Researcher: What surface does this nanobody cover on its target, a DUF317 domain-containing protein from Streptomyces?

Modeller: A face of beta strands and the adjoining loops. Every structure and binding outcome here is computed, not measured.

Researcher: The target is: MSTMTAQMSSDGGPWRLYVVLYGETEWPTFRWELPGPVPTGAERRAVLDLLGYEVAPGAAWSWSEDSRDPDDDATATILIAAVGVRPISEGR

The starting nanobody is: EVQLVESGGGVVQPGGSLRLSCVASRITSTLFGVAWYRQTPGNQRDWLATILENGNTGYADSVKGRFTVSRDNAKNTVYLQMNSLRPEDTALYYCRDSVNGYWGQGTLVTVSS

Predicted structure:
């Protein structure tokens, strides 16, 4: 019923994708090893599946960006993507 | 190597306020998801509040309305504003980077008349 949030972010280094579990000390997380292009939709779905999650019905990725120093746009860009997710249902 | 450093703890009277700070030891390290916890002797750490890199927040019911978490990316710092403090808020307060798994050393808050 409740939709949880997954976020994927980079500050110019390797991407990381995590499922936000407020109140938990351990979050399902995947870290790419090297900096690289934005992970594709298929890559994101594969990582979510590995973590035990799927994109919730009707959910779409939303993007935001900022500079590391918001007053200095020459500093590293921080890219953040978020999507509603849910645990993978059993029933197959 | 990245370490988190808490500061701002101290002794206040009931009803008082304090602002705690959590800063990464390396200015170039991005703080992605930062959570505040507190701990009393003999007990597990209790989650209080979390702020994500996009500004989204979550709060434990016990502190909702009294505590506010915020961030200042230019200073690479996360704050916990604690208002209407009560004796039961006395604890060692920690911050944690929930994405990378780093903990701070803790800062002591004592609420005592």
């Amino acid at each position: 019923m409740s939709t949880m949030t997954a976020q994927m972010s980079s500050d110019g280094g390797p991407w990381r994708l995590y499922v936000v579990l407020y109140g938990e000390t351990e979050w399902p997380t995947f870290r790419w090893e090297l900096p690289g292009p934005v992970p594709t939709g298929a890559e994101r779905r594969a990582v979510l599946d590995l973590l035990g999650y799927e994109v919730a019905p009707g959910a779409a990725w939303s993007w935001s960006e900022d500079s590391r120093d918001p007053d200095d746009d020459a500093t590293a860009t921080i890219l953040i993507a978020a999507v509603g997710v849910r645990p993978i249902s059993e029933g197959r | 190597e990245v370490q988190l450093v808490e500061s701002g703890g101290g002794v206040v009277q009931p009803g008082g306020s304090l602002r705690l700070s959590c800063v990464a030891s390396r200015i170039t390290s991005t703080l992605f998801g930062v959570a505040w916890y507190r701990q009393t002797p003999g007990n597990q750490r209790d989650w209080l509040a979390t702020i994500l890199e996009n500004g989204n927040t979550g709060y434990a019911d016990s502190v909702k309305g009294r505590f506010t978490v915020s961030r200042d990316n230019a200073k690479n710092t996360v704050y916990l504003q604690m208002n209407s403090l009560r004796p039961e808020d006395t604890a060692l307060y920690y911050c944690r980077d929930s994405v990378n798994g780093y903990w701070g050393q803790g800062t002591l808050v004592t609420v005592s008349s």

Numbering runs sequentially along each chain. True or false: Leu52→Lys, in CDR2, makes the binder hold less tightly.

Modeller: True, far less tightly in the prediction. Leu52 rests against the target's Val20 and Trp27, whereas the lysine variant finds no reliable pose. That greasy patch probably tolerates a charge poorly.

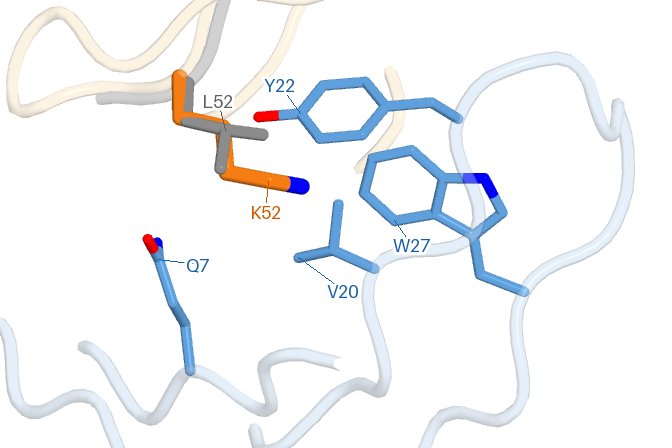
Leu52→Lys overlaid on the earlier pose near Val20 and Trp27, with old side chains gray, new ones orange and target residues blue. In every panel, a dashed line is a polar contact in that particular model; the text follows the consensus of the predictions, so the two can differ.

Researcher: Is binding diminished by Thr28→Gly in CDR1 with Ser98→Gln in CDR3?

Modeller: No, it is predicted to be enhanced, and both changes carry forward. Thr28 only grazed the target; Gly28 makes a backbone hydrogen bond to its Arg68. The longer Gln98 keeps serine's contact with target Trp27 and adds hydrogen bonds to the backbone of Glu24 and Thr25. Either change could be responsible.

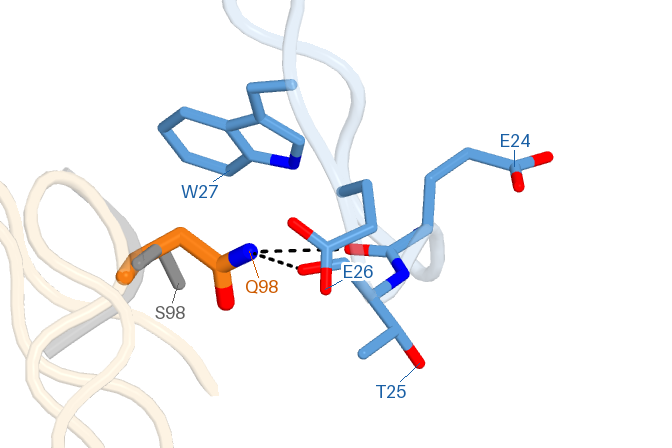
Ser98→Gln beside the target's Glu24, Thr25 and Trp27.

Researcher: Is Gly28→Leu with Ser29→Leu an upgrade?

Modeller: No, a large predicted downgrade. Gly28 bonded to target Arg68 and Ser29 brushed it; now no dependable pose emerges. Two greasy side chains may suit this charged spot badly.

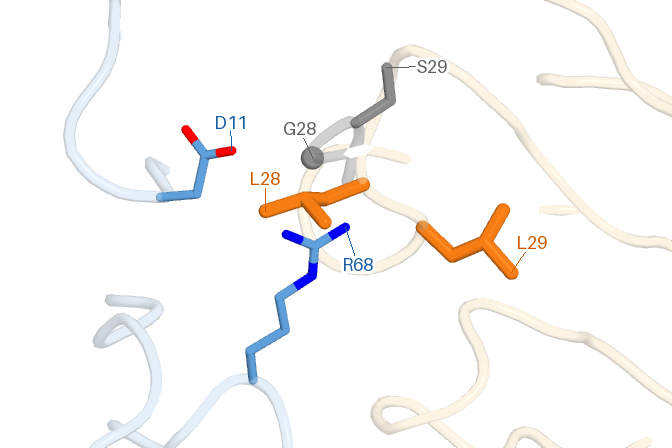
Gly28→Leu and Ser29→Leu overlaid on the earlier pose near target Asp11 and Arg68.

Researcher: True or false: Leu52→Ile binds less tightly than the best design so far.

Modeller: False; predicted binding is roughly equal. Isoleucine, similarly sized and hydrophobic, covers the same target residues, Val20 and Trp27. Leucine stays.

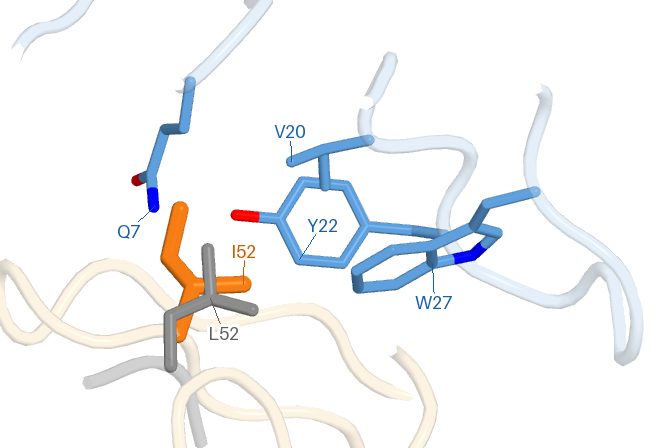
Leu52→Ile against the target's Val20 and Trp27.

Researcher: Does Gly58→Ala in CDR2 with Gly101→Ser in CDR3 diminish binding?

Modeller: No, modelled binding is enhanced, and both are kept. Alanine's methyl group meets the target's Tyr22, which glycine hardly reached. Position 101 goes from no steady contact to skimming target Glu26 and Arg31. The credit cannot be divided.

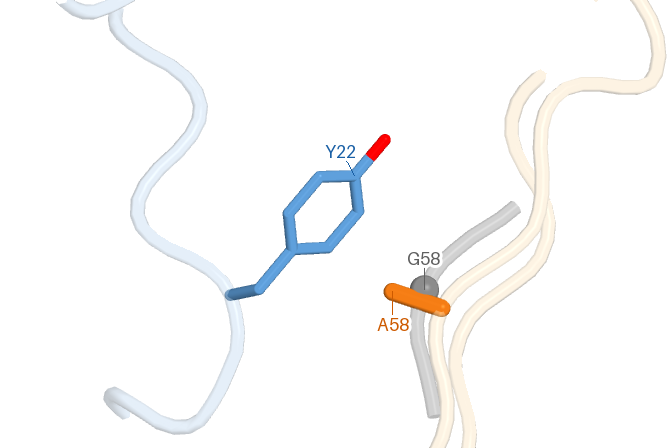
Gly58→Ala beside the target's Tyr22.

Researcher: Is Glu53→Tyr, in CDR2, an upgrade?

Modeller: Yes, a large predicted upgrade, making this the best design so far. Glutamate hydrogen-bonded to the target's Gln7, Ser9 and Tyr18 and touched Ile80. Tyrosine instead hydrogen-bonds to Asp66 and lies against Asp66, Ile78 and Ile80. The binder's Phe32 also settles onto both isoleucines, and its Thr30 gains a backbone bond to target Asp11. Covering those hydrophobic residues plausibly outweighs the lost polar contacts.

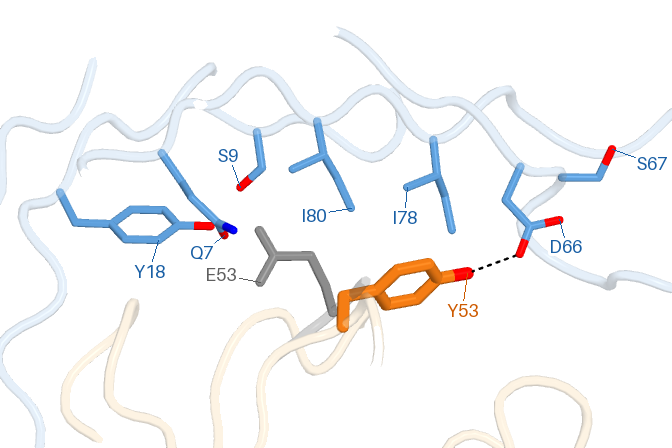
Glu53→Tyr among the target's Gln7, Ser9, Tyr18, Asp66, Ile78 and Ile80.

Researcher: True or false: Thr30→Ile in CDR1 with Thr50→Ile in CDR2 loosens binding.

Modeller: True, the prediction is much weaker. Ile30 touches target Asp11 and Ile78 but loses threonine's hydrogen bonds to Asp11. Ile50 keeps Thr50's partners, Tyr22 and Trp27, while the binder's Leu52 slips off Trp27. Lost bonding or crowding could be at fault.

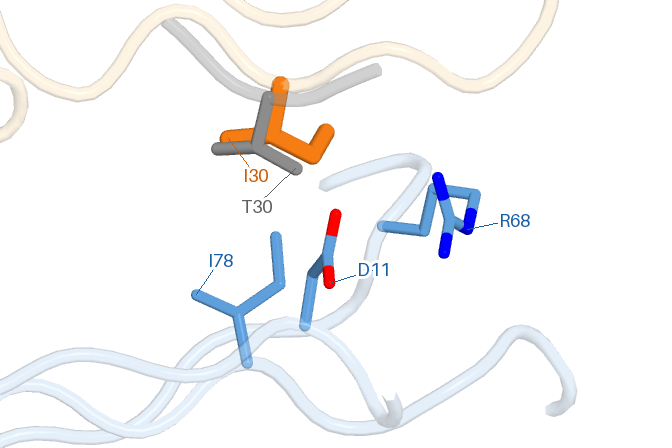
Thr30→Ile near the target's Asp11, Arg68 and Ile78.

Researcher: Is binding diminished by Gly28→Lys with Arg96→Glu in CDR3?

Modeller: Yes, diminished in the model. Lys28 preserves the backbone bond to target Arg68. Arg96 had a salt bridge with target Glu26 and a hydrogen bond to Thr25's backbone; glutamate loses both. Placing an acid near Glu26 is the likelier cause, though it isn't tested alone.

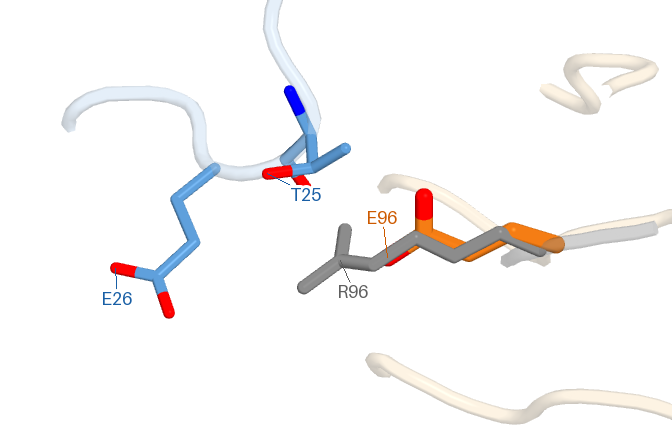
Arg96→Glu beside the target's Thr25 and Glu26.

Researcher: Is Gly28→Arg with Tyr53→Arg an upgrade?

Modeller: No, more of a predicted sidegrade, so neither is kept. Arg28 retains the backbone bond to target Arg68. Arg53 replaces tyrosine's hydrogen bond to Asp66 with a salt bridge and still covers Ile78 and Ile80, suggesting that a long side chain with a polar tip can substitute for the ring.

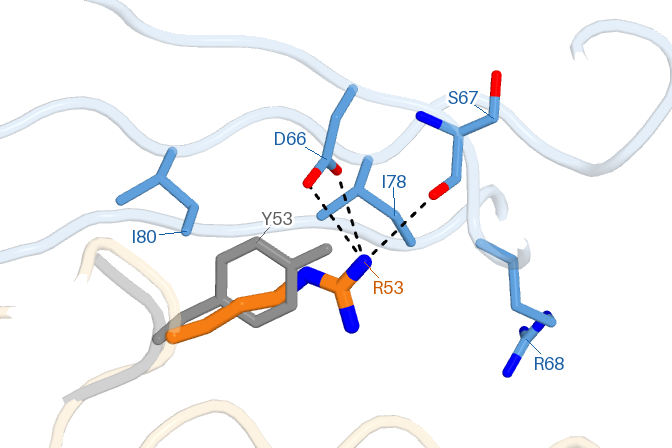
Tyr53→Arg near the target's Asp66, Ser67, Ile78 and Ile80.

Researcher: True or false: Leu52→Pro with Tyr53→Ser binds less tightly.

Modeller: True, by a wide computed margin. Pro52 keeps target Val20 but trades Trp27 for Tyr22. Ser53 bonds to Gln7 and Tyr18, abandoning Asp66 and Ile78. The smaller residues probably cover too little, and proline may also distort the loop.

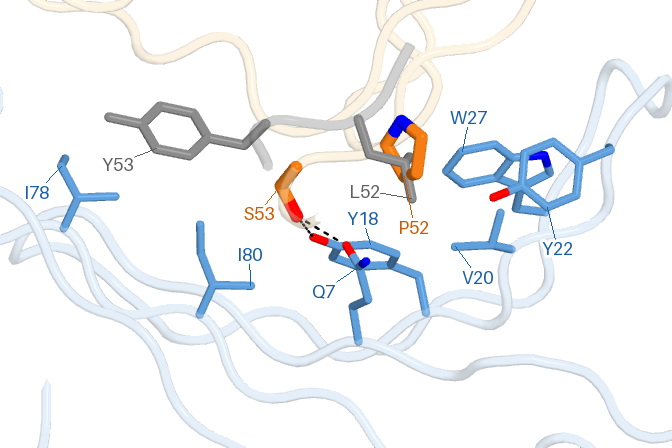
Leu52→Pro and Tyr53→Ser near the target's Gln7, Tyr18, Val20, Trp27 and Ile78.

Researcher: Is binding diminished in the Arg96→Thr variant?

Modeller: Yes, it is predicted to fall. Short, neutral threonine loses arginine's hold on target Thr25 and Glu26, and the binder's Tyr37 and Gln98 lose their hydrogen bonds to Thr25, as they did with Glu96. Arginine seems to support a whole polar network.

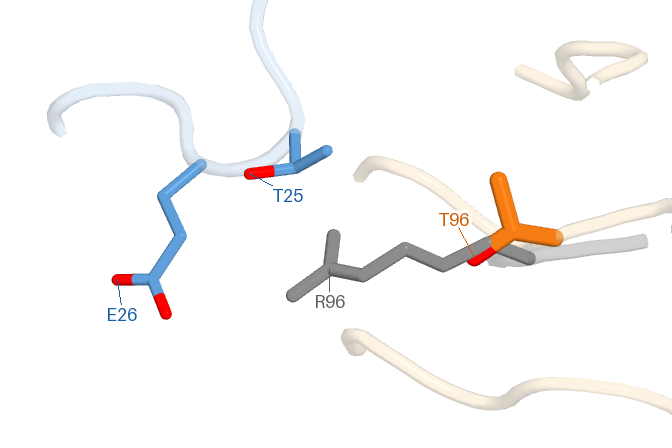
Arg96→Thr beside the target's Thr25 and Glu26.

Researcher: Is Phe32→Tyr in CDR1 with Ala58→Gly an upgrade?

Modeller: No, a sidegrade in the model, and not adopted. Phe32 lies across target Ser9, Ser10, Asp11, Ile78 and Ile80. Tyrosine keeps Ser9 and Ile80, reaches Arg16 and bonds to Asp11's backbone, while Gly58 nearly lets go of Tyr22. Gains and losses may cancel.

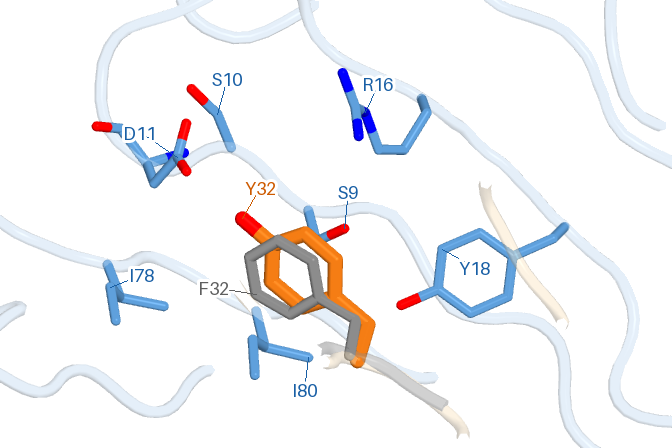
Phe32→Tyr near the target's Ser9, Asp11, Arg16 and Ile80.

Researcher: True or false: Asn54→Asp, in CDR2, weakens binding.

Modeller: False; expected binding is about level, so asparagine remains. Aspartate turns a glancing contact with target Gln7 into a hydrogen bond, but the binder's Thr30 loses its backbone bond to Asp11.

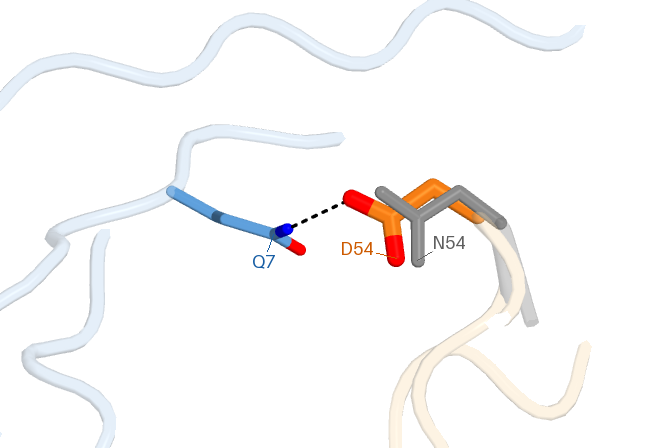
Asn54→Asp beside the target's Gln7.

Researcher: Does Asn54→Ser with Ser101→Gly diminish binding?

Modeller: No, predicted binding is essentially undiminished, and the best design so far stands. Ser54 drops the faint contact with target Gln7, and Gly101 gives up a hydrogen bond that Ser101 by now makes to Arg31. Both contacts appear dispensable.

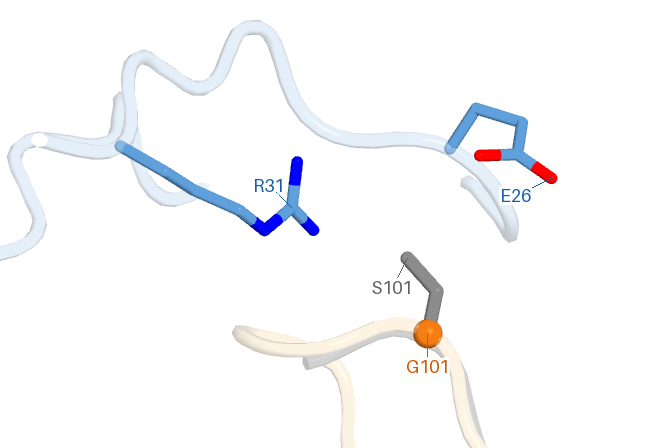
Ser101→Gly near the target's Glu26 and Arg31.

Researcher: Is Phe32→Tyr alone an upgrade?

Modeller: No, a computed sidegrade, so phenylalanine stays. Tyrosine gains the bond to target Asp11's backbone but sheds packing against Ser10, Asp11 and Ile78, and Thr30 loses its backbone bond. Either ring seems to serve.

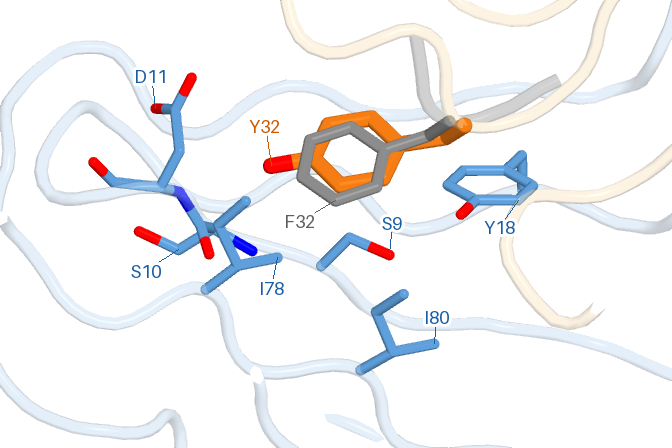
Phe32→Tyr among the target's Ser9, Ser10, Asp11, Ile78 and Ile80.

Researcher: True or false: Thr50→Ile with Leu52→Val binds less tightly.

Modeller: True, with a steep predicted drop. Ile50 still meets target Tyr22 and Trp27, but the shorter Val52 only grazes Val20 and Trp27, where leucine sat snugly. Both variants containing Ile50 fare badly, which makes it suspect, though it never appears alone.

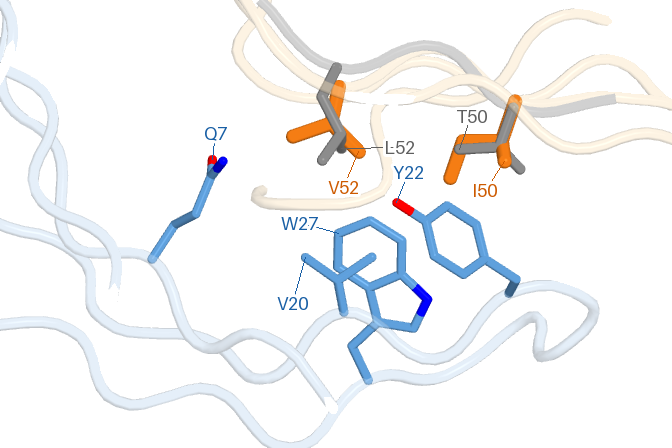
Thr50→Ile and Leu52→Val near the target's Val20, Tyr22 and Trp27.

Researcher: Is binding diminished by Phe32→Glu with Ser101→Thr?

Modeller: Yes, modelled binding is weaker. Glu32 gains a salt bridge with target Arg16 and hydrogen bonds to Ser9 and Tyr18, but leaves Ile78 and Ile80. The binder's Thr30 loses Asp11, and Thr101 lacks serine's bond to Arg31. Since that bond seemed dispensable earlier, the missing ring is the likelier cause.

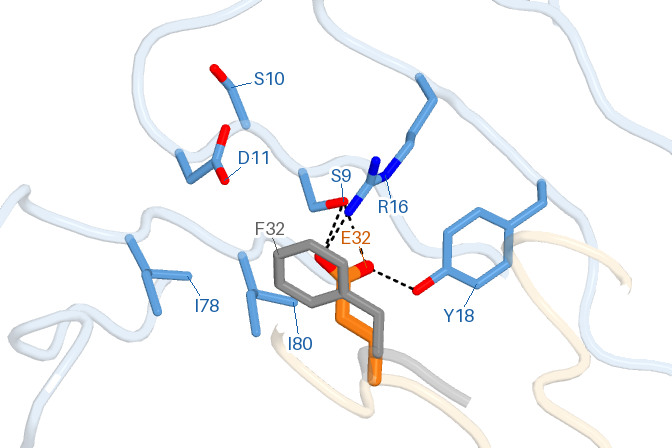
Phe32→Glu near the target's Ser9, Arg16, Tyr18, Ile78 and Ile80.

Researcher: Which design is best overall?

Modeller: The one carrying Thr28→Gly, Glu53→Tyr, Gly58→Ala, Ser98→Gln and Gly101→Ser. It is predicted to bind far better than the starting nanobody, with a confidently modelled interface.

Its sequence is: EVQLVESGGGVVQPGGSLRLSCVASRIGSTLFGVAWYRQTPGNQRDWLATILYNGNTAYADSVKGRFTVSRDNAKNTVYLQMNSLRPEDTALYYCRDQVNSYWGQGTLVTVSS

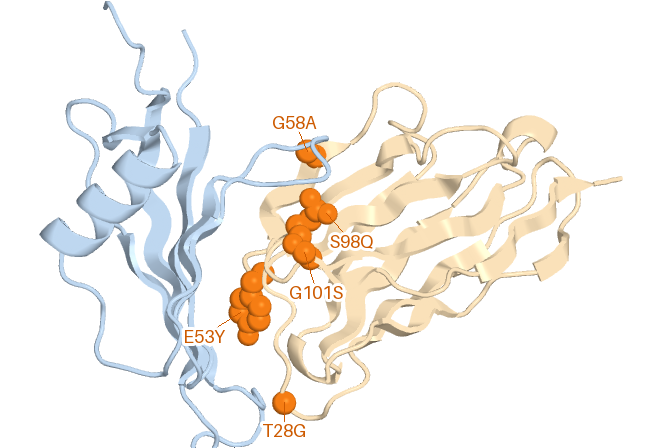
The final complex, with the target pale blue, the binder pale orange and side chains that differ from the start as orange spheres.

Researcher: What does this target want from a binder?

Modeller: The predictions favor covering two hydrophobic patches. For the target's Ile78 and Ile80, that means an aromatic ring at binder position 32 and tyrosine, or perhaps arginine, at 53, reaching on to Asp66. For its Val20 and Trp27, it means leucine or isoleucine at 52, with Thr50 and framework Trp47 against nearby Tyr22.

Around these, they favor matched polar partners: binder Arg96 and Gln98 for the target's Glu24 to Glu26 loop, Thr30 for Asp11, and a backbone bond from position 28 to Arg68. Positions 54, 58 and 101 look more forgiving.

They argue against lysine at 52, replacing Arg96 with a short or acidic residue, and paired leucines at 28 and 29. Less certainly, since these came in pairs, they disfavor isoleucine at 30 or 50, smaller residues at 52 and 53, and glutamate at 32.